# Designing a nanobody against a COG4315 lipoprotein

The target is a predicted COG4315 family lipoprotein from Actinomycetes: MATSKLGKVIVDAKGMTVYYFTPDTAGSGKSACSGKCLTAWPAVVPSATVPTATGVSAKLGAITRDDGTKQATVDGRPVYTFAFDKAPGDVTGQGDKGVWWVISPDGAQIGG

The starting nanobody (both chains are numbered sequentially): QVQLVESGGGLVQAGGSLRLSCAASGSVSNIYFTGWYRQAPGKQRELVAVIDSKGRTAYADSVEGRSTISSDNAKNTVYLQLSSLKPEDTAVYYCNADLFDYERRRFSGDYWGQGTQVTVSS

In silico complex, binder last:
Amino acid sequence: MATSKLGKVIVDAKGMTVYYFTPDTAGSGKSACSGKCLTAWPAVVPSATVPTATGVSAKLGAITRDDGTKQATVDGRPVYTFAFDKAPGDVTGQGDKGVWWVISPDGAQIGG
Amino acid sequence: QVQLVESGGGLVQAGGSLRLSCAASGSVSNIYFTGWYRQAPGKQRELVAVIDSKGRTAYADSVEGRSTISSDNAKNTVYLQLSSLKPEDTAVYYCNADLFDYERRRFSGDYWGQGTQVTVSS
Repeated sequence: MATSKLGKVIVDAKGMTVYYFTPDTAGSGKSACSGKCLTAWPAVVPSATVPTATGVSAKLGAITRDDGTKQATVDGRPVYTFAFDKAPGDVTGQGDKGVWWVISPDGAQIGG
Repeated sequence: QVQLVESGGGLVQAGGSLRLSCAASGSVSNIYFTGWYRQAPGKQRELVAVIDSKGRTAYADSVEGRSTISSDNAKNTVYLQLSSLKPEDTAVYYCNADLFDYERRRFSGDYWGQGTQVTVSS
């Protein structure tokens, strides 16, 4: 996790901010963001070498997408980065379209 | 519905520049982002650049530093400025608009232009 203007948030292995997509249903094993949605909101790929983040109490997992690729989850919800965030610490996707929200280390959605 | 009309393609020498335009009409307020894609003969269509309704931009690695996407919201037109062109940039360039469905709270589909040919001679 990392500290941002929004408090401590979950980040990927490169330090880029990670988001929930509110149309996703926790534990469903499915992602509602597919096709061109992934152009702007790439799915976070789970890593065998970085399975947890220090200070993160949320349960980390993965789903298999319909195309066979893997996507990380936080508390059973698929997670994404935002293509328009340019550097670690950017949170420019926060609140976008009312459906994209950063994640606290305990897995809570920040906002919405 | 959204209709997209590309223009600005043509033949250009290597090292040259072109500006492509994509004019949008119809339900343009539902556009979430607009992208430029290209498809060379025998290749899959690939992303070049995207711009969202707030003017934020992202670029494919293959064109980073050689292209600039911009918009004129008053004219509902998105531009792709290509510079330092190489023969491998030869392709049909397509404009695409992705729409967001606020009722269903999801991306609802997309619209494509008919494409404009860019040919870069060596």

Every structure and binding effect described here is computed, not measured.

1. Would p.Asp52Tyr/p.Phe100Trp/p.Phe107Val make the modelled complex more or less stable? Less stable. In the starting binder, Asp52 in CDR2 rests on target Phe84, while in CDR3 Phe100 lies against target Lys97 and Val99, and Phe107 against Cys37. Resizing all three may spoil the fit, but the variant cannot be placed reliably.

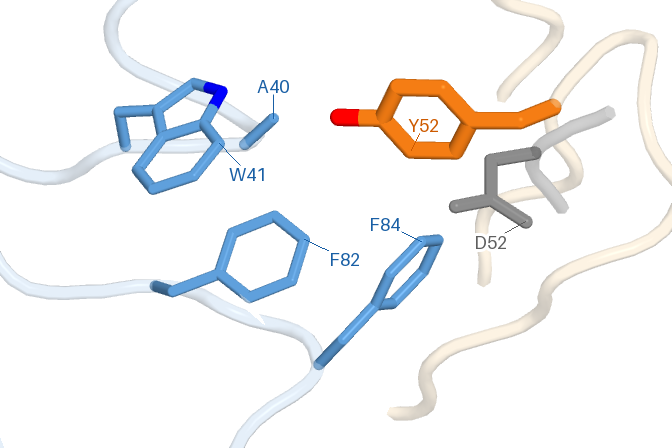
Binder p.Asp52Tyr near target Phe82 and Phe84, with the old side chain gray, the new one orange and target residues blue. Each close-up shows one of several predicted models, with close polar atoms joined by dashes; some don't hold up in repeat predictions, and the text doesn't count them.

2. In the model, does p.Tyr32Trp/p.Phe100Leu tighten or loosen the complex? It loosens it. Binder Tyr32, in CDR1, hydrogen-bonds to target Asp96 and leans on Lys97. Tryptophan lacks its hydroxyl, and leucine offers target Val99 less surface than phenylalanine. Either could matter; the new arrangement is uncertain.

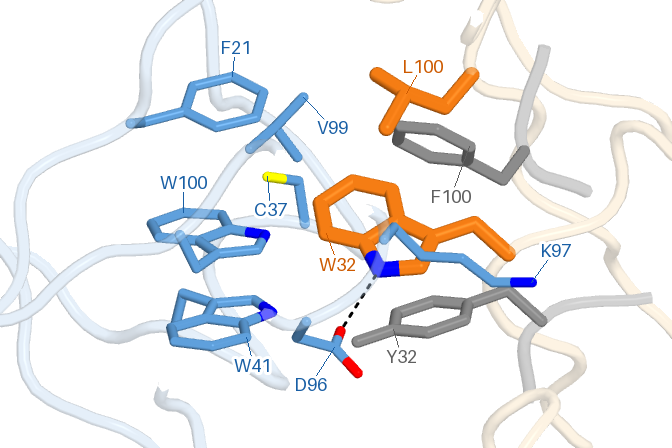
Binder p.Tyr32Trp/p.Phe100Leu near target Asp96, Lys97 and Val99.

3. Does p.Arg56Tyr/p.Phe107Gly gain or lose predicted affinity? It loses affinity. Binder Arg56, in CDR2, lies against target Phe82 and Phe84, hydrogen-bonds to the Thr92 backbone and forms a salt bridge with Asp96. Tyrosine cannot supply that charge, and glycine removes the ring beside target Cys37. No dependable binding geometry emerges.

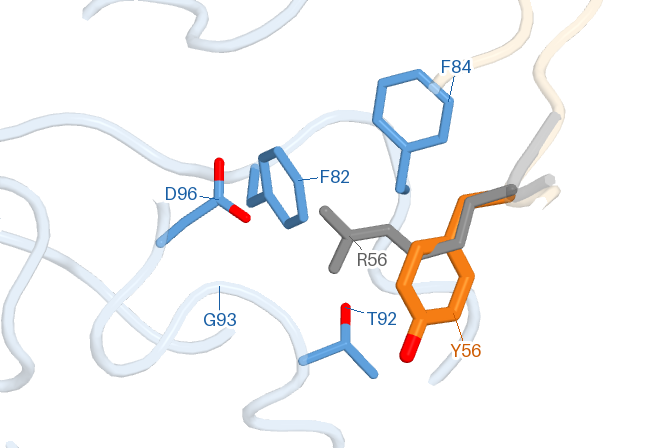
Binder p.Arg56Tyr, overlaid on the earlier pose, near target Phe82, Phe84, Thr92 and Asp96.

4. What is p.Tyr102Lys/p.Phe107His expected to do to the interaction? It loosens it. Binder Tyr102, in CDR3, touches and hydrogen-bonds to target Lys97, which might repel another lysine. Histidine puts a more polar ring beside target Cys37. Without a trustworthy structure, both explanations are tentative.

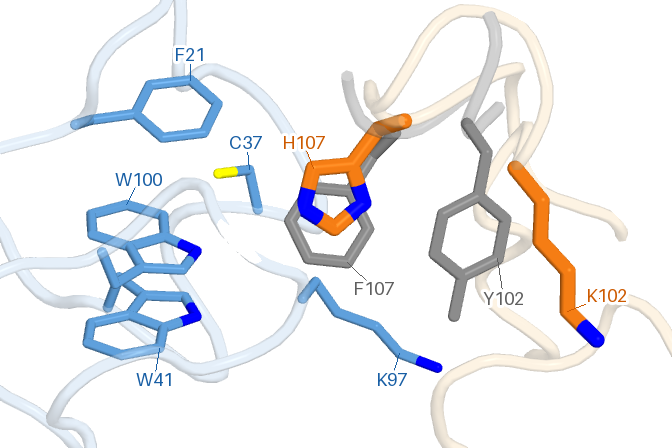
Binder p.Tyr102Lys/p.Phe107His near target Cys37, Lys97 and Trp100.

5. Is p.Tyr32Gln/p.Asn96Glu predicted to favour binding? No, it is unfavourable. Binder Asn96, in CDR3, sits against target Lys36, so glutamate looks complementary, but glutamine gives up the ring against target Asp96 and Lys97. The model settles on no clear placement, and the starting design remains the current lead.

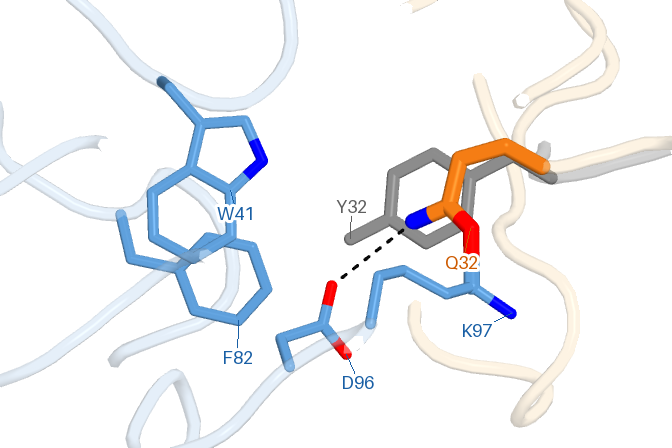
Binder p.Tyr32Gln near target Asp96 and Lys97.

6. With p.Ala58Phe/p.Asp98Phe, would the computed complex be more or less stable? Far more stable. In CDR2, binder Phe58 keeps alanine's contacts with target Ala83 and Phe84 and reaches Thr39, which framework Leu47 stops touching. In CDR3, Phe98 stays against target Lys36 and adds Cys37. Binder Phe33 also gains target Thr39, and Phe107 gains Trp100. Burying more nonpolar surface probably explains the result, and both changes enter the current lead.

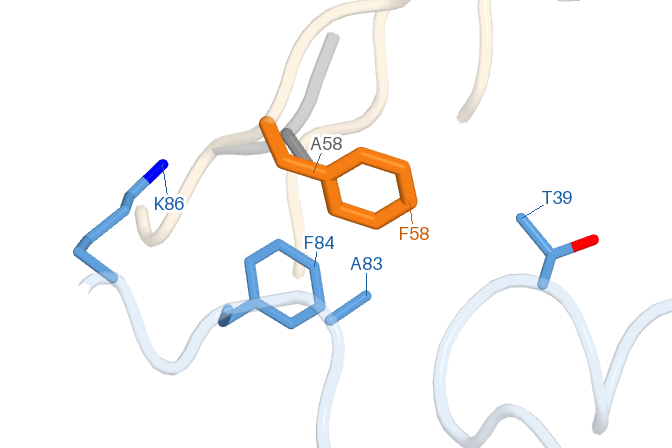
Binder p.Ala58Phe near target Thr39, Ala83 and Phe84.

7. Does p.Phe98Asp/p.Arg105Lys tighten or loosen the modelled complex? It loosens it greatly, leaving no reliable pose. The reversion removes the ring from target Lys36 and Cys37, and a charge pairing with Lys36 seems a poor substitute. However, the variant also replaces CDR3's Arg105, which touches target Gly98 and Val99 and hydrogen-bonds to the Gly98 backbone.

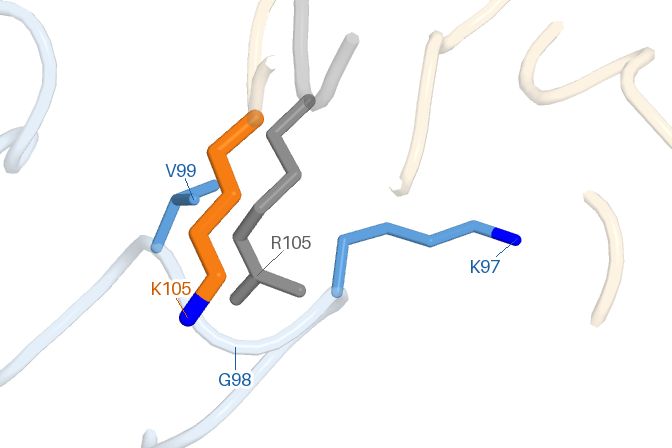
Binder p.Arg105Lys near target Gly98 and Val99.

8. Is p.Phe33Tyr/p.Thr57Trp predicted to gain or lose affinity? It gains affinity. In CDR1, binder Tyr33 keeps the ring contacts with target Lys36, Thr39 and Ala40 and adds a hydrogen bond to the Lys36 backbone. In CDR2, Trp57 preserves a backbone hydrogen bond to target Lys86 and now also rests against that residue. Each adds without sacrificing a contact, which may be why the pair helps. Both join the current lead.

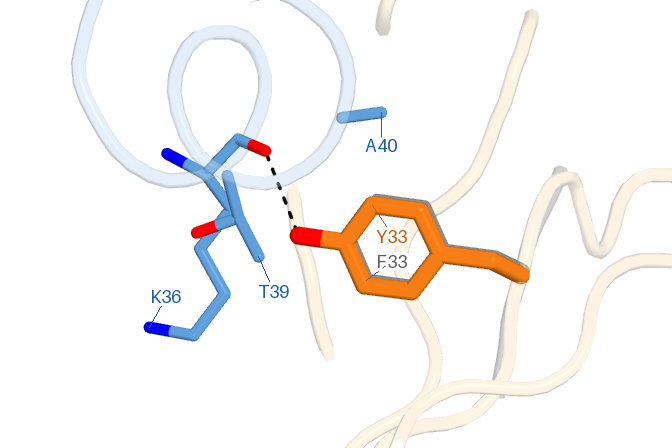
Binder p.Phe33Tyr near target Lys36, Thr39 and Ala40.

9. What does p.Phe58Lys/p.Arg105Lys do to the modelled interaction? It loosens it. Binder Lys58 keeps target Phe84 but loses Thr39 and Ala83, suggesting that a flexible, charged chain covers this patch poorly. Binder Lys105 trades the hydrogen bond to target Gly98 for contact with Val99, and binder Lys54 loses its salt bridge to target Asp96.

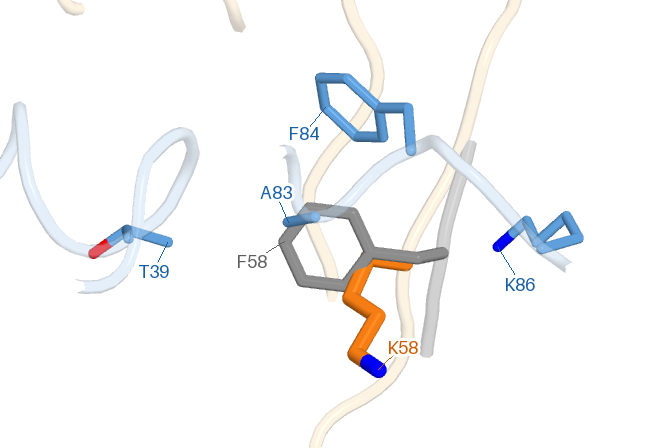
Binder p.Phe58Lys near target Thr39, Ala83 and Phe84.

10. Does the model count p.Arg56Thr/p.Trp57Ser as favourable for binding? No, unfavourable. Binder Thr56 retains only target Phe84, giving up Phe82, the Thr92 hydrogen bond and the Asp96 salt bridge. Ser57 keeps its backbone bond to target Lys86 but no longer nestles against it. Both side chains appear too short.

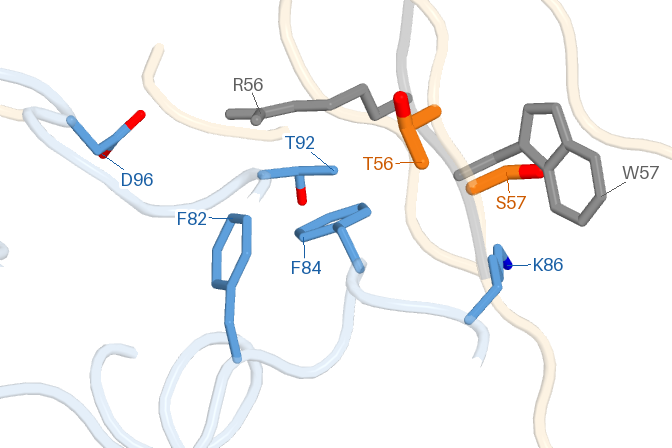
Binder p.Arg56Thr/p.Trp57Ser near target Phe82, Phe84, Lys86, Thr92 and Asp96.

11. Would p.Tyr32Arg/p.Asp110Thr leave the predicted complex more or less stable? Much less stable, with no convincing placement. In the current lead, binder Tyr32 hydrogen-bonds to both target Trp41 and Asp96, and CDR3's Asp110 forms a salt bridge with target Lys36. Arginine cannot accept a hydrogen bond as tyrosine can, and threonine has no charge, so both sites may suffer.

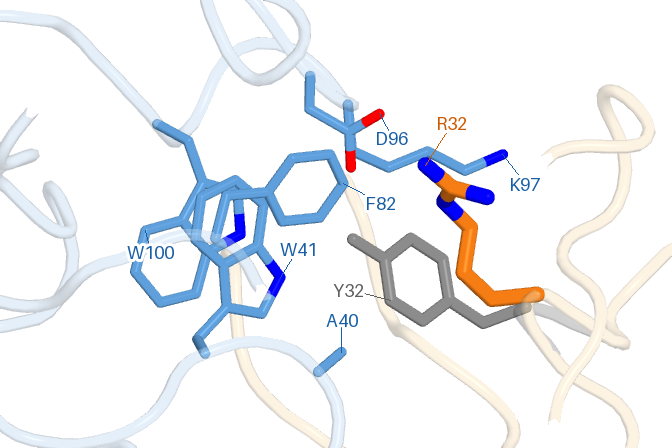
Binder p.Tyr32Arg, overlaid on the earlier pose, near target Trp41, Asp96 and Lys97.

12. In the computation, does p.Tyr32Phe/p.Phe58Asn/p.Phe107Ile tighten or loosen the complex? It loosens it sharply. The binder loses the hydroxyl that bonds to target Trp41 and Asp96, the ring over Thr39, Ala83 and Phe84, and the ring against Phe21, Cys37 and Trp100. The resulting structure is too uncertain to apportion blame.

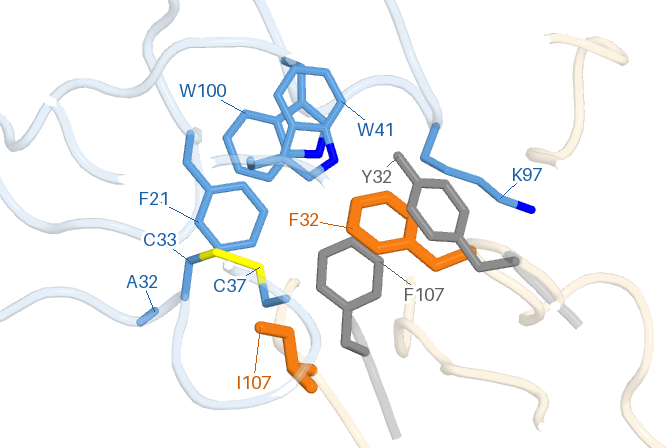
Binder p.Tyr32Phe/p.Phe107Ile near target Phe21, Cys37, Trp41 and Trp100.

13. Does p.Val28Ile/p.Tyr102Leu/p.Arg105Lys gain or lose computed affinity? It gains affinity, and all three changes enter the current lead. Binder position 28, in CDR1, makes no lasting contact either way. Tyr102 has none by now, and Leu102 only grazes target Lys97. Lys105 again exchanges the Gly98 hydrogen bond for contact with Val99. These contacts do not explain the gain, but lysine's tolerance here suggests that the lost rings drove the results of trials 7 and 9.

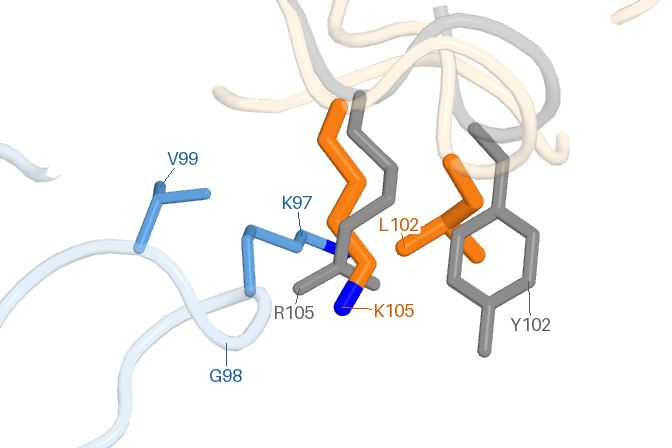
Binder p.Tyr102Leu/p.Arg105Lys near target Lys97, Gly98 and Val99.

14. How is p.Asn96His/p.Phe100Asn predicted to affect the interaction? It loosens it greatly. Histidine may crowd target Lys36, and a small, polar asparagine is unlikely to cover target Lys97 and Val99 as binder Phe100 does. The model offers no firm arrangement to check either idea.

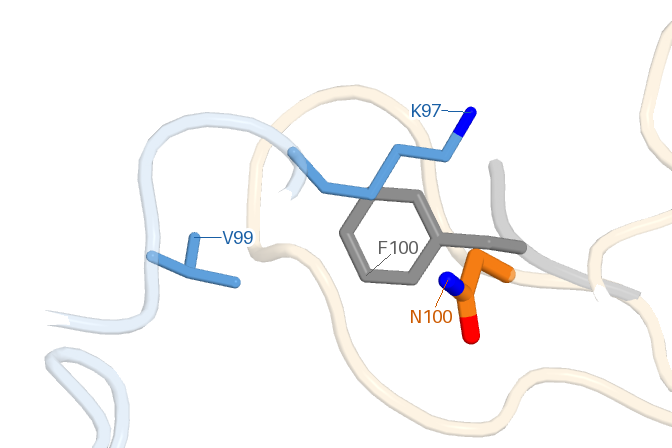
Binder p.Phe100Asn, overlaid on the earlier pose, near target Lys97 and Val99.

15. Is p.Phe58Ala/p.Phe98Asp/p.Asp110Trp expected to favour binding? No, it is strongly unfavourable, and the binder's placement becomes uncertain. It removes both rings gained in trial 6, along with the charge that pairs with target Lys36. Tryptophan at binder position 110 apparently cannot compensate.

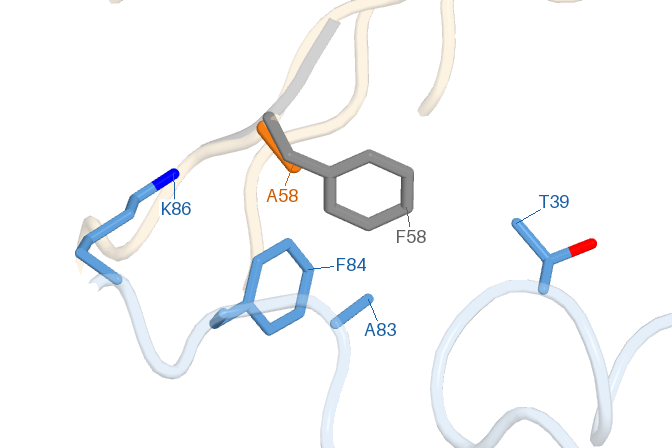
Binder p.Phe58Ala near target Thr39, Ala83 and Phe84.

16. Would p.Tyr32His/p.Leu102Gln make the modelled complex more or less stable? Far less stable. Binder His32 still touches target Lys97 but loses the hydrogen bonds to Trp41 and Asp96, probably because it is shorter. Binder Gln102 gains a hydrogen bond to the target Lys97 backbone, which seems insufficient in return.

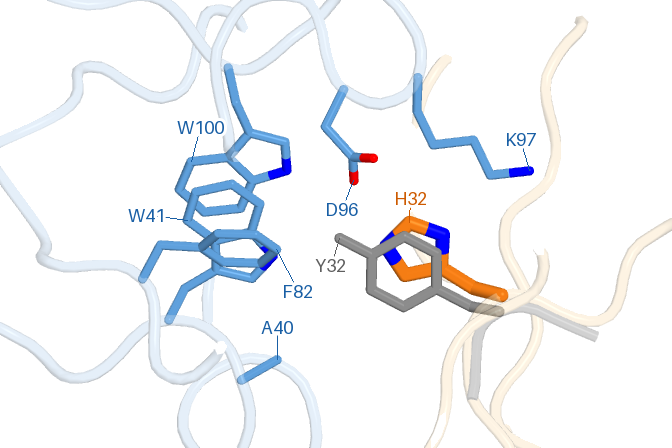
Binder p.Tyr32His near target Trp41, Asp96 and Lys97.

17. Does p.Tyr32Trp/p.Phe107His tighten or loosen the predicted complex? It loosens it considerably. Binder Trp32 keeps the bond to target Asp96 and spreads across Cys37, Trp41, Lys97 and Trp100, but loses the Trp41 hydrogen bond. His107 keeps target Cys37 and bonds to the Ala32 and Ser34 backbones, yet leaves Phe21 and Trp100. Binder Leu102 settles against target Lys97, while Tyr33 loses Thr39. The new contacts seem not to repay those displaced.

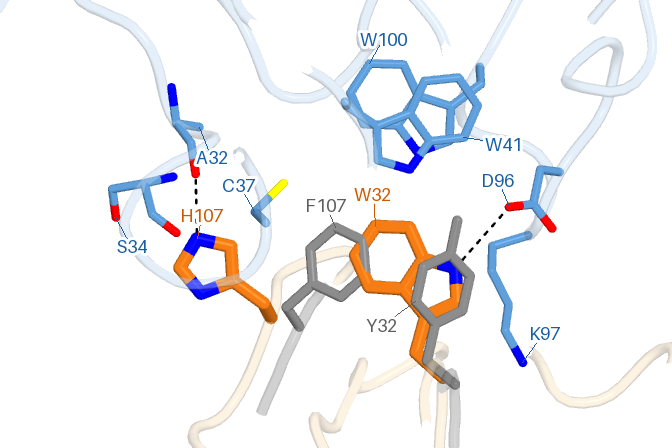
Binder p.Tyr32Trp/p.Phe107His near target Ala32, Ser34, Cys37, Trp41, Asp96 and Trp100.

The best design comes from trial 13 and carries p.Val28Ile/p.Phe33Tyr/p.Thr57Trp/p.Ala58Phe/p.Asp98Phe/p.Tyr102Leu/p.Arg105Lys. It is predicted to bind far better than the starting nanobody, with a confidently modelled interface.

Its sequence is: QVQLVESGGGLVQAGGSLRLSCAASGSISNIYYTGWYRQAPGKQRELVAVIDSKGRWFYADSVEGRSTISSDNAKNTVYLQLSSLKPEDTAVYYCNAFLFDLERKRFSGDYWGQGTQVTVSS

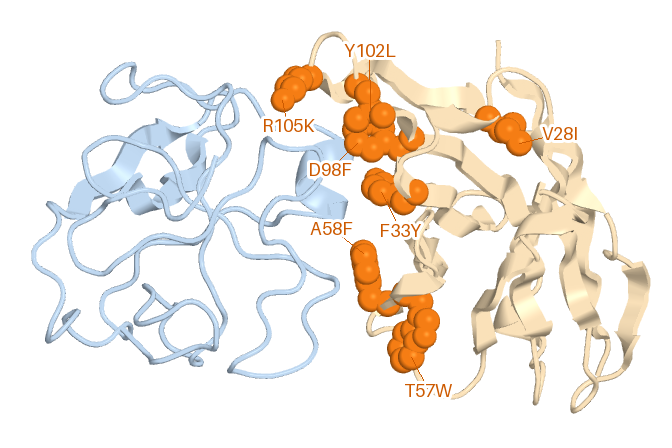
The whole final complex, with the target pale blue, the binder pale orange and side chains that differ from the start as orange spheres.

Against this target, the predictions favour aromatic rings on its nonpolar surfaces. Binder Phe58 covers target Thr39, Ala83 and Phe84; Phe98 meets Lys36 and Cys37; Phe100 lies on Lys97 and Val99; and Phe107 reaches Phe21, Cys37 and Trp100. Binder Trp57 rests against target Lys86, and Tyr33 combines contact with Thr39 and Ala40 with a bond to the Lys36 backbone.

They also favour keeping specific polar partners: binder Tyr32 for target Trp41 and Asp96, the long, positive Arg56 for Phe82, Phe84, Thr92 and Asp96, and the negative Asp110 for Lys36. The changes to avoid are replacing Tyr32, even with another aromatic, removing those charges, and swapping the contact rings for small or polar side chains. Because every trial combines changes, these preferences for individual positions remain inferences.